Biochemist: How does a binder cover an exposed hydrophobic patch while satisfying the histidines within it and the charges around it? That is the problem posed by the glucose-subfamily PTS IIA component from Solobacterium.

The target sequence is: MFLFHKKSMIYSPCDGTFKPLSEVKDEVFSKELMGKGFAVVPINGDIHSPVDGKVTMVFPTKHAIGITDRNNIEYILHIGIDTVQLKGAGFNVCVQEGDSVKAGDLLVNCDLAILKQAGYQTDVLVIVTNHKDVRIKQAGNLKVKEEIAYCENI

The starting minibinder is: MSEEKKERIKKLREFVKKNKEEFKKLFLEYGFSEELFEAALDVIDDNKDKVAKNKKKYSRLKMSLFIYFMLRFLKGIDGVDIDDLKEIREALFE

Folding the sequences together gives this model.
């Protein structure tokens, strides 16, 4: 009998330190109103795709990217907190809607100095918007390409 | 929907309608189109026919995130409750 246990693997979007979503300083994210997920506090501004999939959203202010994987799981990569207010300043997006990406592909070069000088939190959030069974595999210090989480029971 | 939530949504709708041109100007400064703003209002207004039409134009992710920012910009105005975001998003993903 053929049985598939579908998994969607999630990798760190940047080099940095894991932060549980509950500790993010924005109640919409910390209450999981946008979905389950996690954050990474980055040590540099190179922000990479956390999943294999298709870029389905580049937000007009460029601080957020949406990706849909082959299992139709939808992800928001959200760079910083309240960073919509930068109106795109400091975000150099390297992809466009419709592009196929692999985990570890560069999506955005973010100027962290601009965010920090303006007083913004730099947390990079990975939010799973349409699936509840999200498991965290590891925490601590992370590098791009490290498996951090996965969606199960797809 | 509770009667309290219905009244909050009514107040939000009235406030946005009264100040529509100011909101359009503000959101254009952020690079948001007038069409995206109107589409988000249709979701909040629960206009099922217009929402279905707008899903052909805008991804659910873009709509969800835009509505989040609208509610954040309006935080502190009577009738705005950020906790309503979860239910609004769930309607988009059905």
């Amino acid at each position: 009998m053929f049985l598939f246990h579908k998994k969607s693997m999630i990798y760190s979007p940047c080099d940095g330190t894991f932060k549980p979503l509950s500790e993010v300083k924005d109640e919409v994210f910390s209450k999981e109103l946008m979905g389950k997920g996690f954050a990474v506090v980055p040590i540099n501004g190179d922000i990479h795709s956390p999943v294999d999939g298709k870029v389905t959203m580049v937000f007009p202010t460029k601080h957020a990217i949406g990706i849909t994987d082959r299992n139709n799981i939808e992800y928001i990569l959200h760079i910083g907190i309240d960073t919509v207010q930068l109106k795109g300043a400091g975000f150099n997006v390297c992809v466009q809607e419709g592009d196929s990406v692999k985990a570890g592909d560069l999506l955005v070069n973010c100027d962290l100095a601009i965010l920090k000088q303006a007083g913004y939190q730099t947390d990079v959030l990975v939010i799973v918007t349409n699936h509840k069974d999200v498991r965290i595999k590891q925490a601590g210090n992370l590098k791009v390409k490290e498996e951090i989480a996965y969606c199960e029971n797809i | 929907m509770s009667e309290e939530k219905k009244e909050r949504i009514k107040k939000l709708r009235e406030f946005v309608k009264k100040n529509k041109e100011e909101f359009k100007k503000l959101f254009l400064e952020y690079g948001f189109s007038e069409e995206l703003f109107e589409a988000a209002l249709d979701v909040i207004d629960d206009n099922k026919d217009k929402v279905a039409k707008n899903k052909k134009k805008y991804s659910r992710l873009k709509m969800s995130l835009f509505i989040y920012f609208m509610l954040r910009f309006l935080k502190g105005i009577d009738g705005v409750d950020i906790d309503d975001l979860k239910e609004i998003r769930e309607a988009l993903f059905e």

Structural biologist: It lays its fourth helix across the patch, flanked by helices 1 and 5. All structures and outcomes here come from computation, with no laboratory measurement behind them. Each candidate is compared with the incumbent, the best design so far.

Biochemist: What does F69Y do in helix 4?

Structural biologist: It ranks higher and becomes the incumbent. The ring still rests against target V84, and the added hydroxyl hydrogen-bonds to target H63 and H78, plausibly satisfying polar groups that phenylalanine cannot.

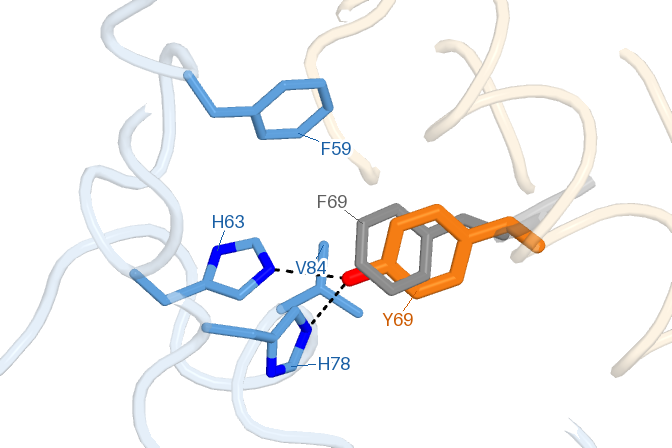
F69Y near target F59, H63, H78 and V84, with the old side chain gray, the new one orange and target residues blue. These views use one predicted model apiece and draw its polar contacts as dashes; the text follows the consensus of the predictions, so the two can differ.

Biochemist: And F32L, in the loop after helix 1?

Structural biologist: That ranks far lower and is dropped. Phenylalanine touches target F59, while leucine reaches both F59 and P60. Binder L71 loses target L33, but the contacts hardly explain so large a fall.

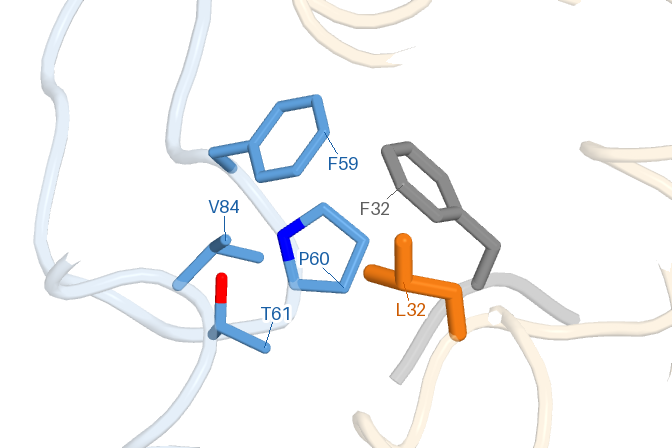
F32L beside target F59, P60, T61 and V84, with the old binder superposed on the new pose.

Biochemist: R72K, in helix 4?

Structural biologist: The ranking is essentially unchanged, so the incumbent stays. Lysine reproduces arginine's salt bridges to target D26 and D82, suggesting that either cation serves.

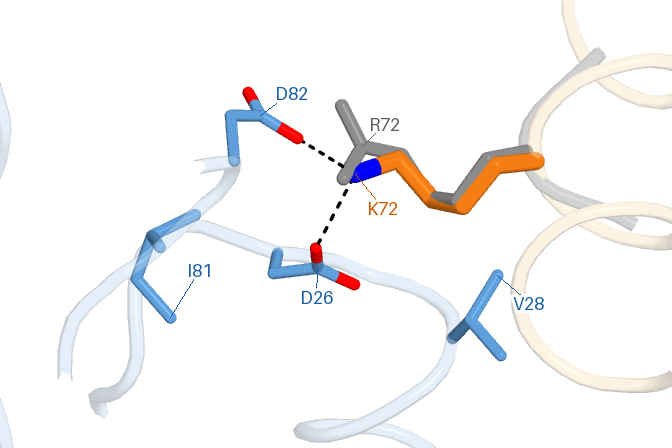
R72K with target D26, V28, I81 and D82.

Biochemist: What about I82L in helix 5?

Structural biologist: It comes out level and is not kept. Isoleucine meets target E27, K31 and L33, and leucine only K31, so that extra packing seems dispensable.

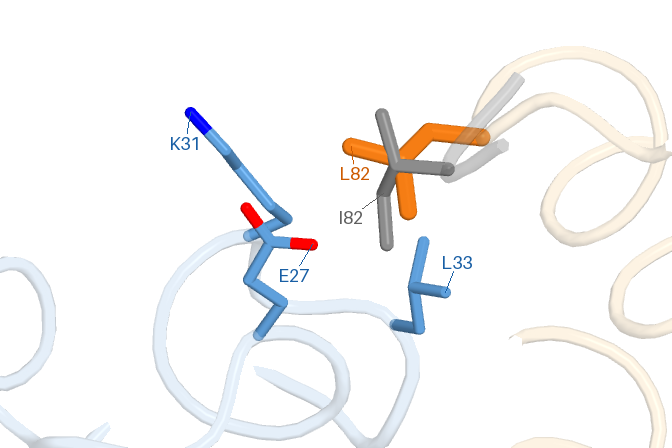
I82L with target E27, K31 and L33.

Biochemist: Suppose helix 4 takes K62M and K75Q together.

Structural biologist: The pair is computed to be favorable, and both are carried forward. Methionine gives up lysine's salt bridge to target E97 but covers F59 as well as M57. Glutamine turns a simple contact with target E27 into a hydrogen bond. Either mutation could be responsible.

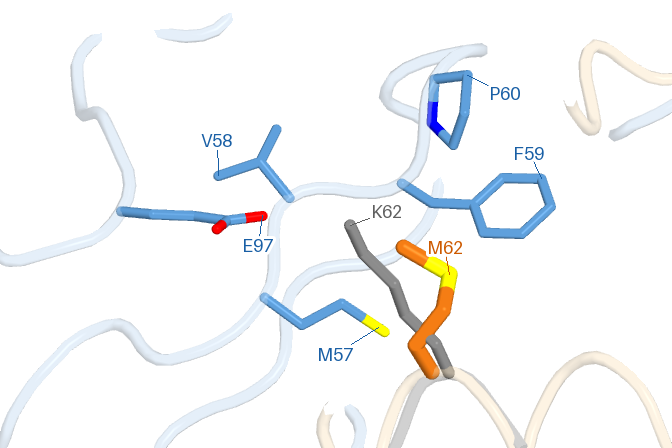
K62M with target M57, V58, F59, P60 and E97.

Biochemist: How about F32V, L61V, Y69I and R72L at once?

Structural biologist: This candidate ranks far lower and is discarded. No reliable bound arrangement emerges, so its contacts cannot be read. It shortens binder L61, which nestles among target M57, G66, E74, I76 and T129, and removes the ring at 32, the hydroxyl at 69 and the charge at 72. The blame cannot be apportioned.

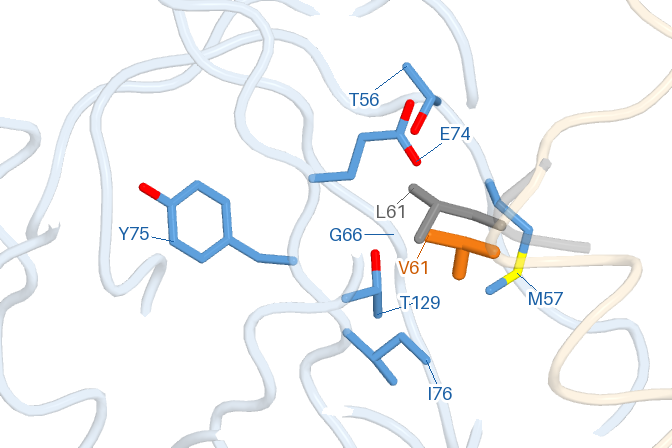
L61V with target T56, M57, G66, E74, Y75, I76 and T129.

Biochemist: E29Q in helix 1, with L85A in helix 5?

Structural biologist: Together they rank lower, and neither is kept. Position 29 goes from grazing target K87 to a backbone hydrogen bond with it. Alanine loses leucine's light touch on target V28 and L33, and binder L71 and R72 also leave V28. Looser packing may contribute, though neither mutation is isolated.

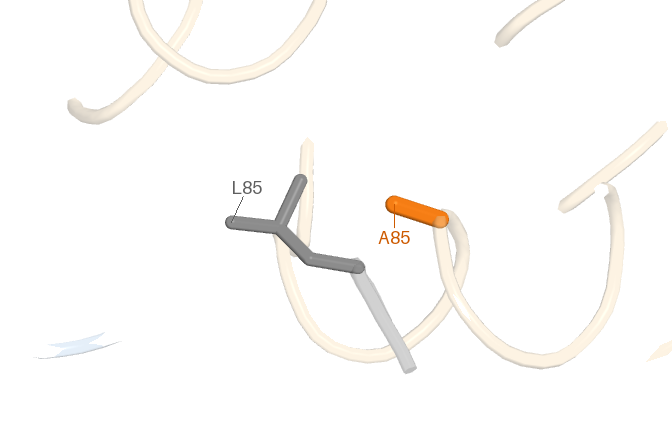
L85A, with the old binder superposed on the new pose and no target residue near enough to draw.

Biochemist: What happens with S64K in helix 4?

Structural biologist: It is computed to be neutral, leaving the incumbent in place. Serine only brushes target M34, whereas lysine forms a salt bridge with E74 and hydrogen bonds to T129. The cost of desolvating and ordering a lysine may cancel those gains.

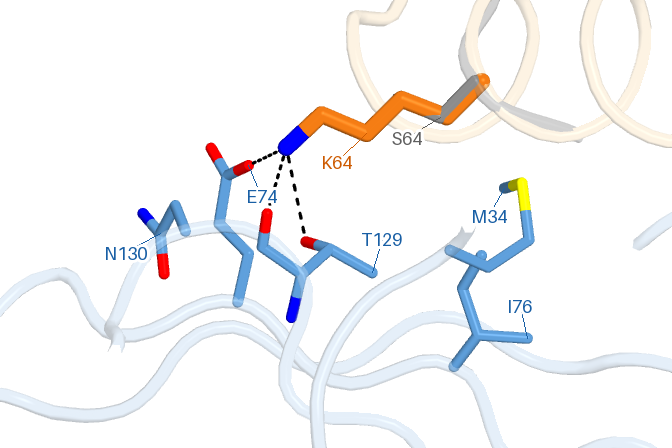
S64K with target M34, E74, I76, T129 and N130.

Biochemist: And the combination of F15K, F32L, L65M and R72K?

Structural biologist: It ranks higher, and all four enter the incumbent. Position 15, in helix 1, makes no lasting target contact either way. L32 again adds target P60, and K72 keeps the salt bridges. In helix 4, M65 retains leucine's contacts with target M57, F59 and I76 and adds A64. A better fit there is plausible but unproven. F32L was strongly unfavorable alone, so its effect appears to depend on the surrounding sequence.

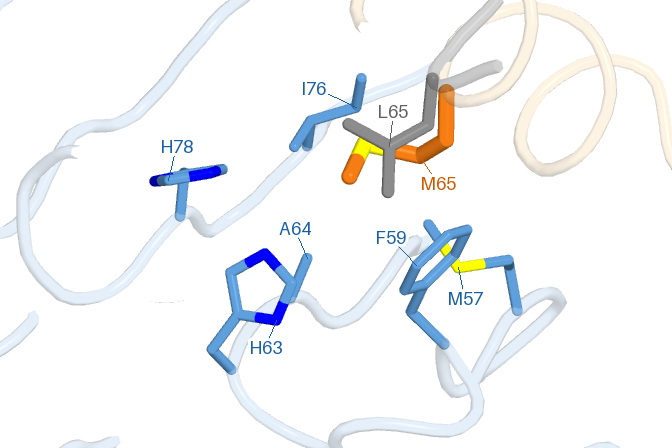
L65M with target M57, F59, H63, A64, I76 and H78.

Biochemist: What of Y69F with Q75L?

Structural biologist: The ranking barely moves, and the incumbent stands. The hydrogen bonds to target H63 and E27 disappear, but the ring still meets F59 and V84, and leucine skims E27 and V28. The hydroxyl that helped earlier seems inessential in this setting.

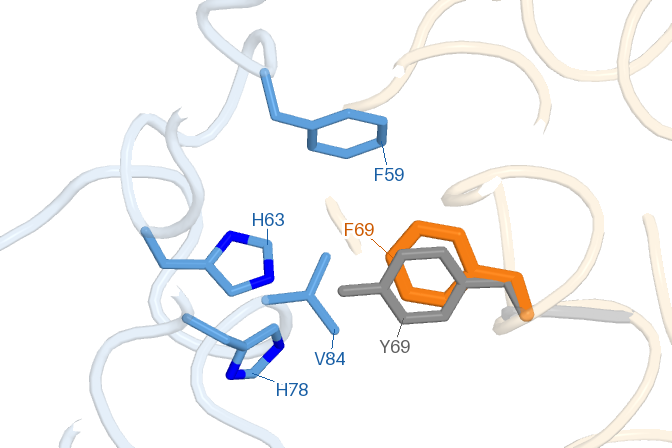
Y69F with target F59, H63, H78 and V84.

Biochemist: Y30F, in helix 1?

Structural biologist: It ties with the incumbent and is not adopted. Both rings lie against target V84 and Q85, so the hydroxyl apparently adds little.

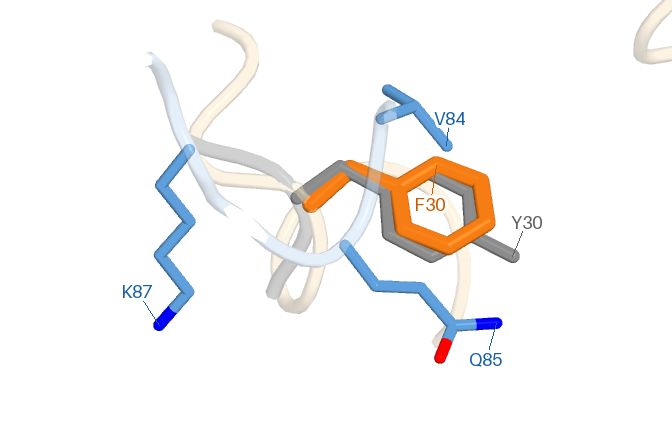
Y30F with target V84, Q85 and K87.

Biochemist: F93M, near the end of helix 5?

Structural biologist: That is computed to be neutral, and F93 stays. Neither side chain holds a persistent contact with the target.

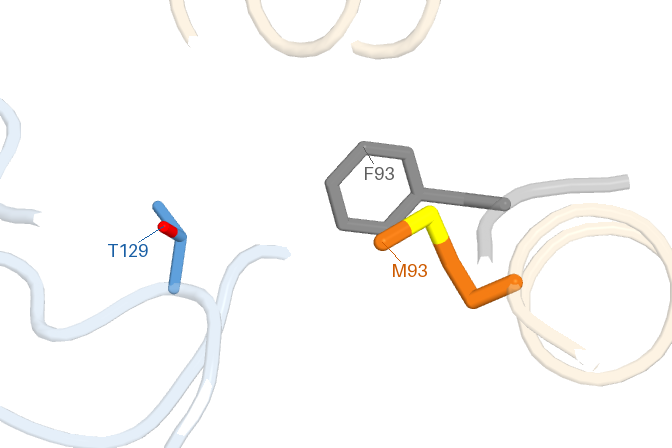
F93M near target T129.

Biochemist: K86A and R89F, in the same helix?

Structural biologist: The pair is computed to be unfavorable and is set aside. Alanine scarcely reaches target L33, which lysine lay against. Phenylalanine still touches L33 but cannot replace arginine's hydrogen bond to its backbone. Either loss might matter.

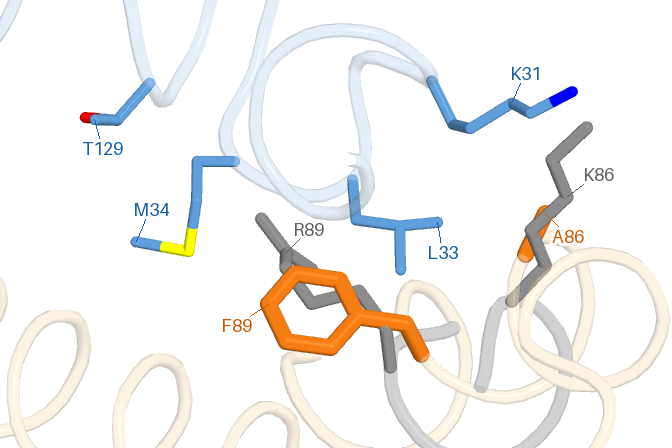
R89F and K86A with target K31, L33, M34 and T129.

Biochemist: And L85K?

Structural biologist: It ranks lower, so leucine remains. Both residues contact target L33, so the contacts offer little explanation. Since the candidate with alanine here also fell, this position may prefer a sizeable nonpolar side chain.

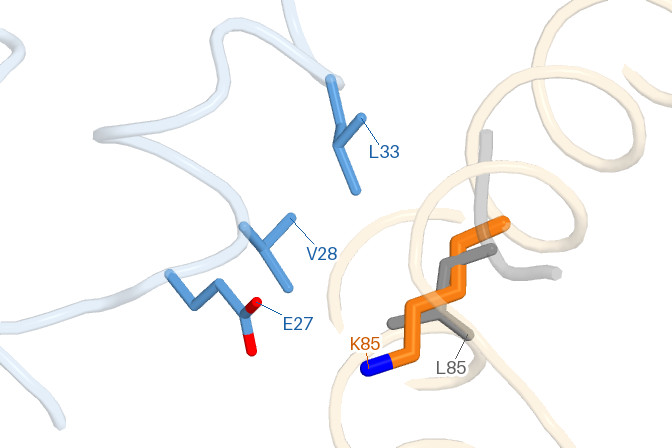
L85K with target E27, V28 and L33.

Biochemist: What does R60P do at the start of helix 4?

Structural biologist: The mutation is computed to be favorable and joins the incumbent. Proline keeps contact with target E74 but forfeits the salt bridge. Proline often suits a helix's first turn, so a more ordered backbone is a possible reason.

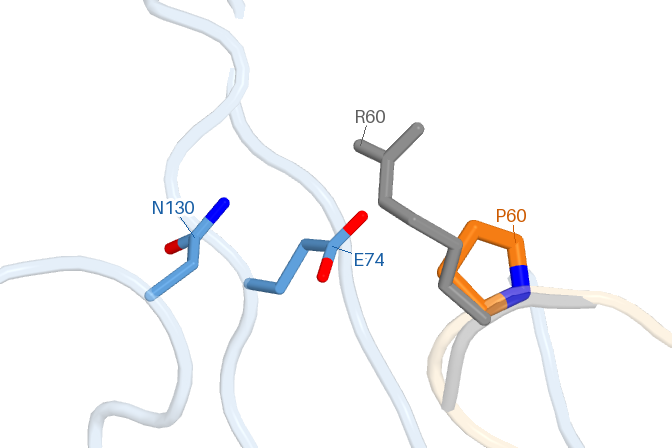
R60P with target E74 and N130.

Biochemist: G31I, in the loop after helix 1?

Structural biologist: It ranks far lower and is not kept. Glycine only grazes target K87, while isoleucine reaches F59. That new contact does not explain the fall, but the loop may need a conformation that a branched residue resists.

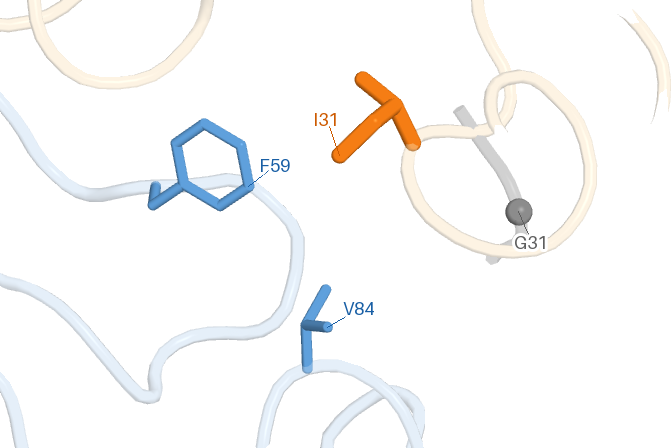
G31I beside target F59 and V84, with the old binder superposed on the new pose.

Biochemist: And S64Y?

Structural biologist: This ranks lower, and serine stays. Tyrosine turns faint contacts with target M34, I76 and T129 into firm ones and hydrogen-bonds to the M34 backbone. However, binder P60 loses target E74, and binder L61 loses I67. Perhaps the rigid ring displaces the helix where flexible lysine could be accommodated.

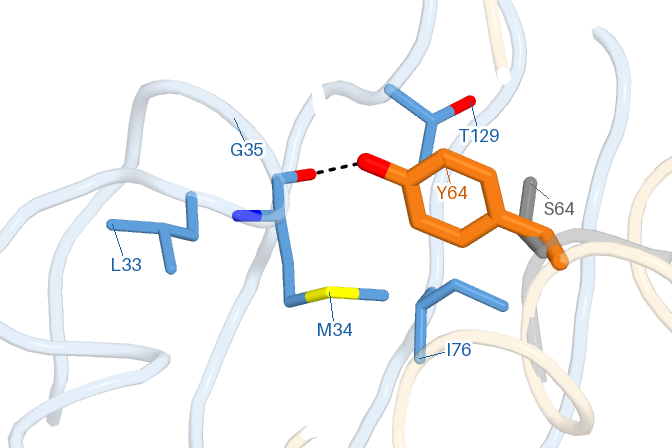
S64Y with target L33, M34, G35, I76 and T129.

Biochemist: Which design leads overall?

Structural biologist: The one carrying F15K, F32L, R60P, K62M, L65M, F69Y, R72K and K75Q. It ranks far higher than the start, with a confidently predicted interface.

Its sequence is: MSEEKKERIKKLREKVKKNKEEFKKLFLEYGLSEELFEAALDVIDDNKDKVAKNKKKYSPLMMSMFIYYMLKFLQGIDGVDIDDLKEIREALFE

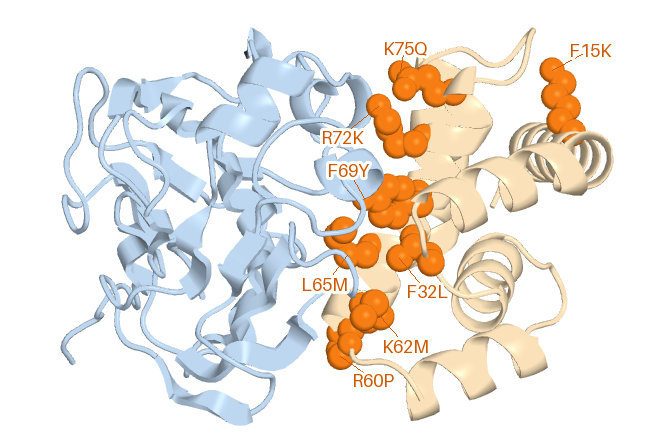
The final complex, with the target pale blue, the binder pale orange and side chains that differ from the start as orange spheres.

Biochemist: So what does this target want from a binder?

Structural biologist: The predictions favor a helix 4 with nonpolar L61, M62 and M65 covering the target surface around M57, F59 and I76. They favor an aromatic ring at binder 69 against target V84, with a hydroxyl toward H63 sometimes helping, and either cation at 72 facing target D26 and D82. Binder Y68, never varied, spans target D26, V28, F29 and M34.

At the edges, they favor proline at binder 60, glycine at 31, either ring at 30, and keeping L85, K86 and R89 near target L33. They argue against branching at 31, a bulky ring at 64, charge at 85, and stripping several central side chains at once. Extra contacts or salt bridges alone do not guarantee a higher rank.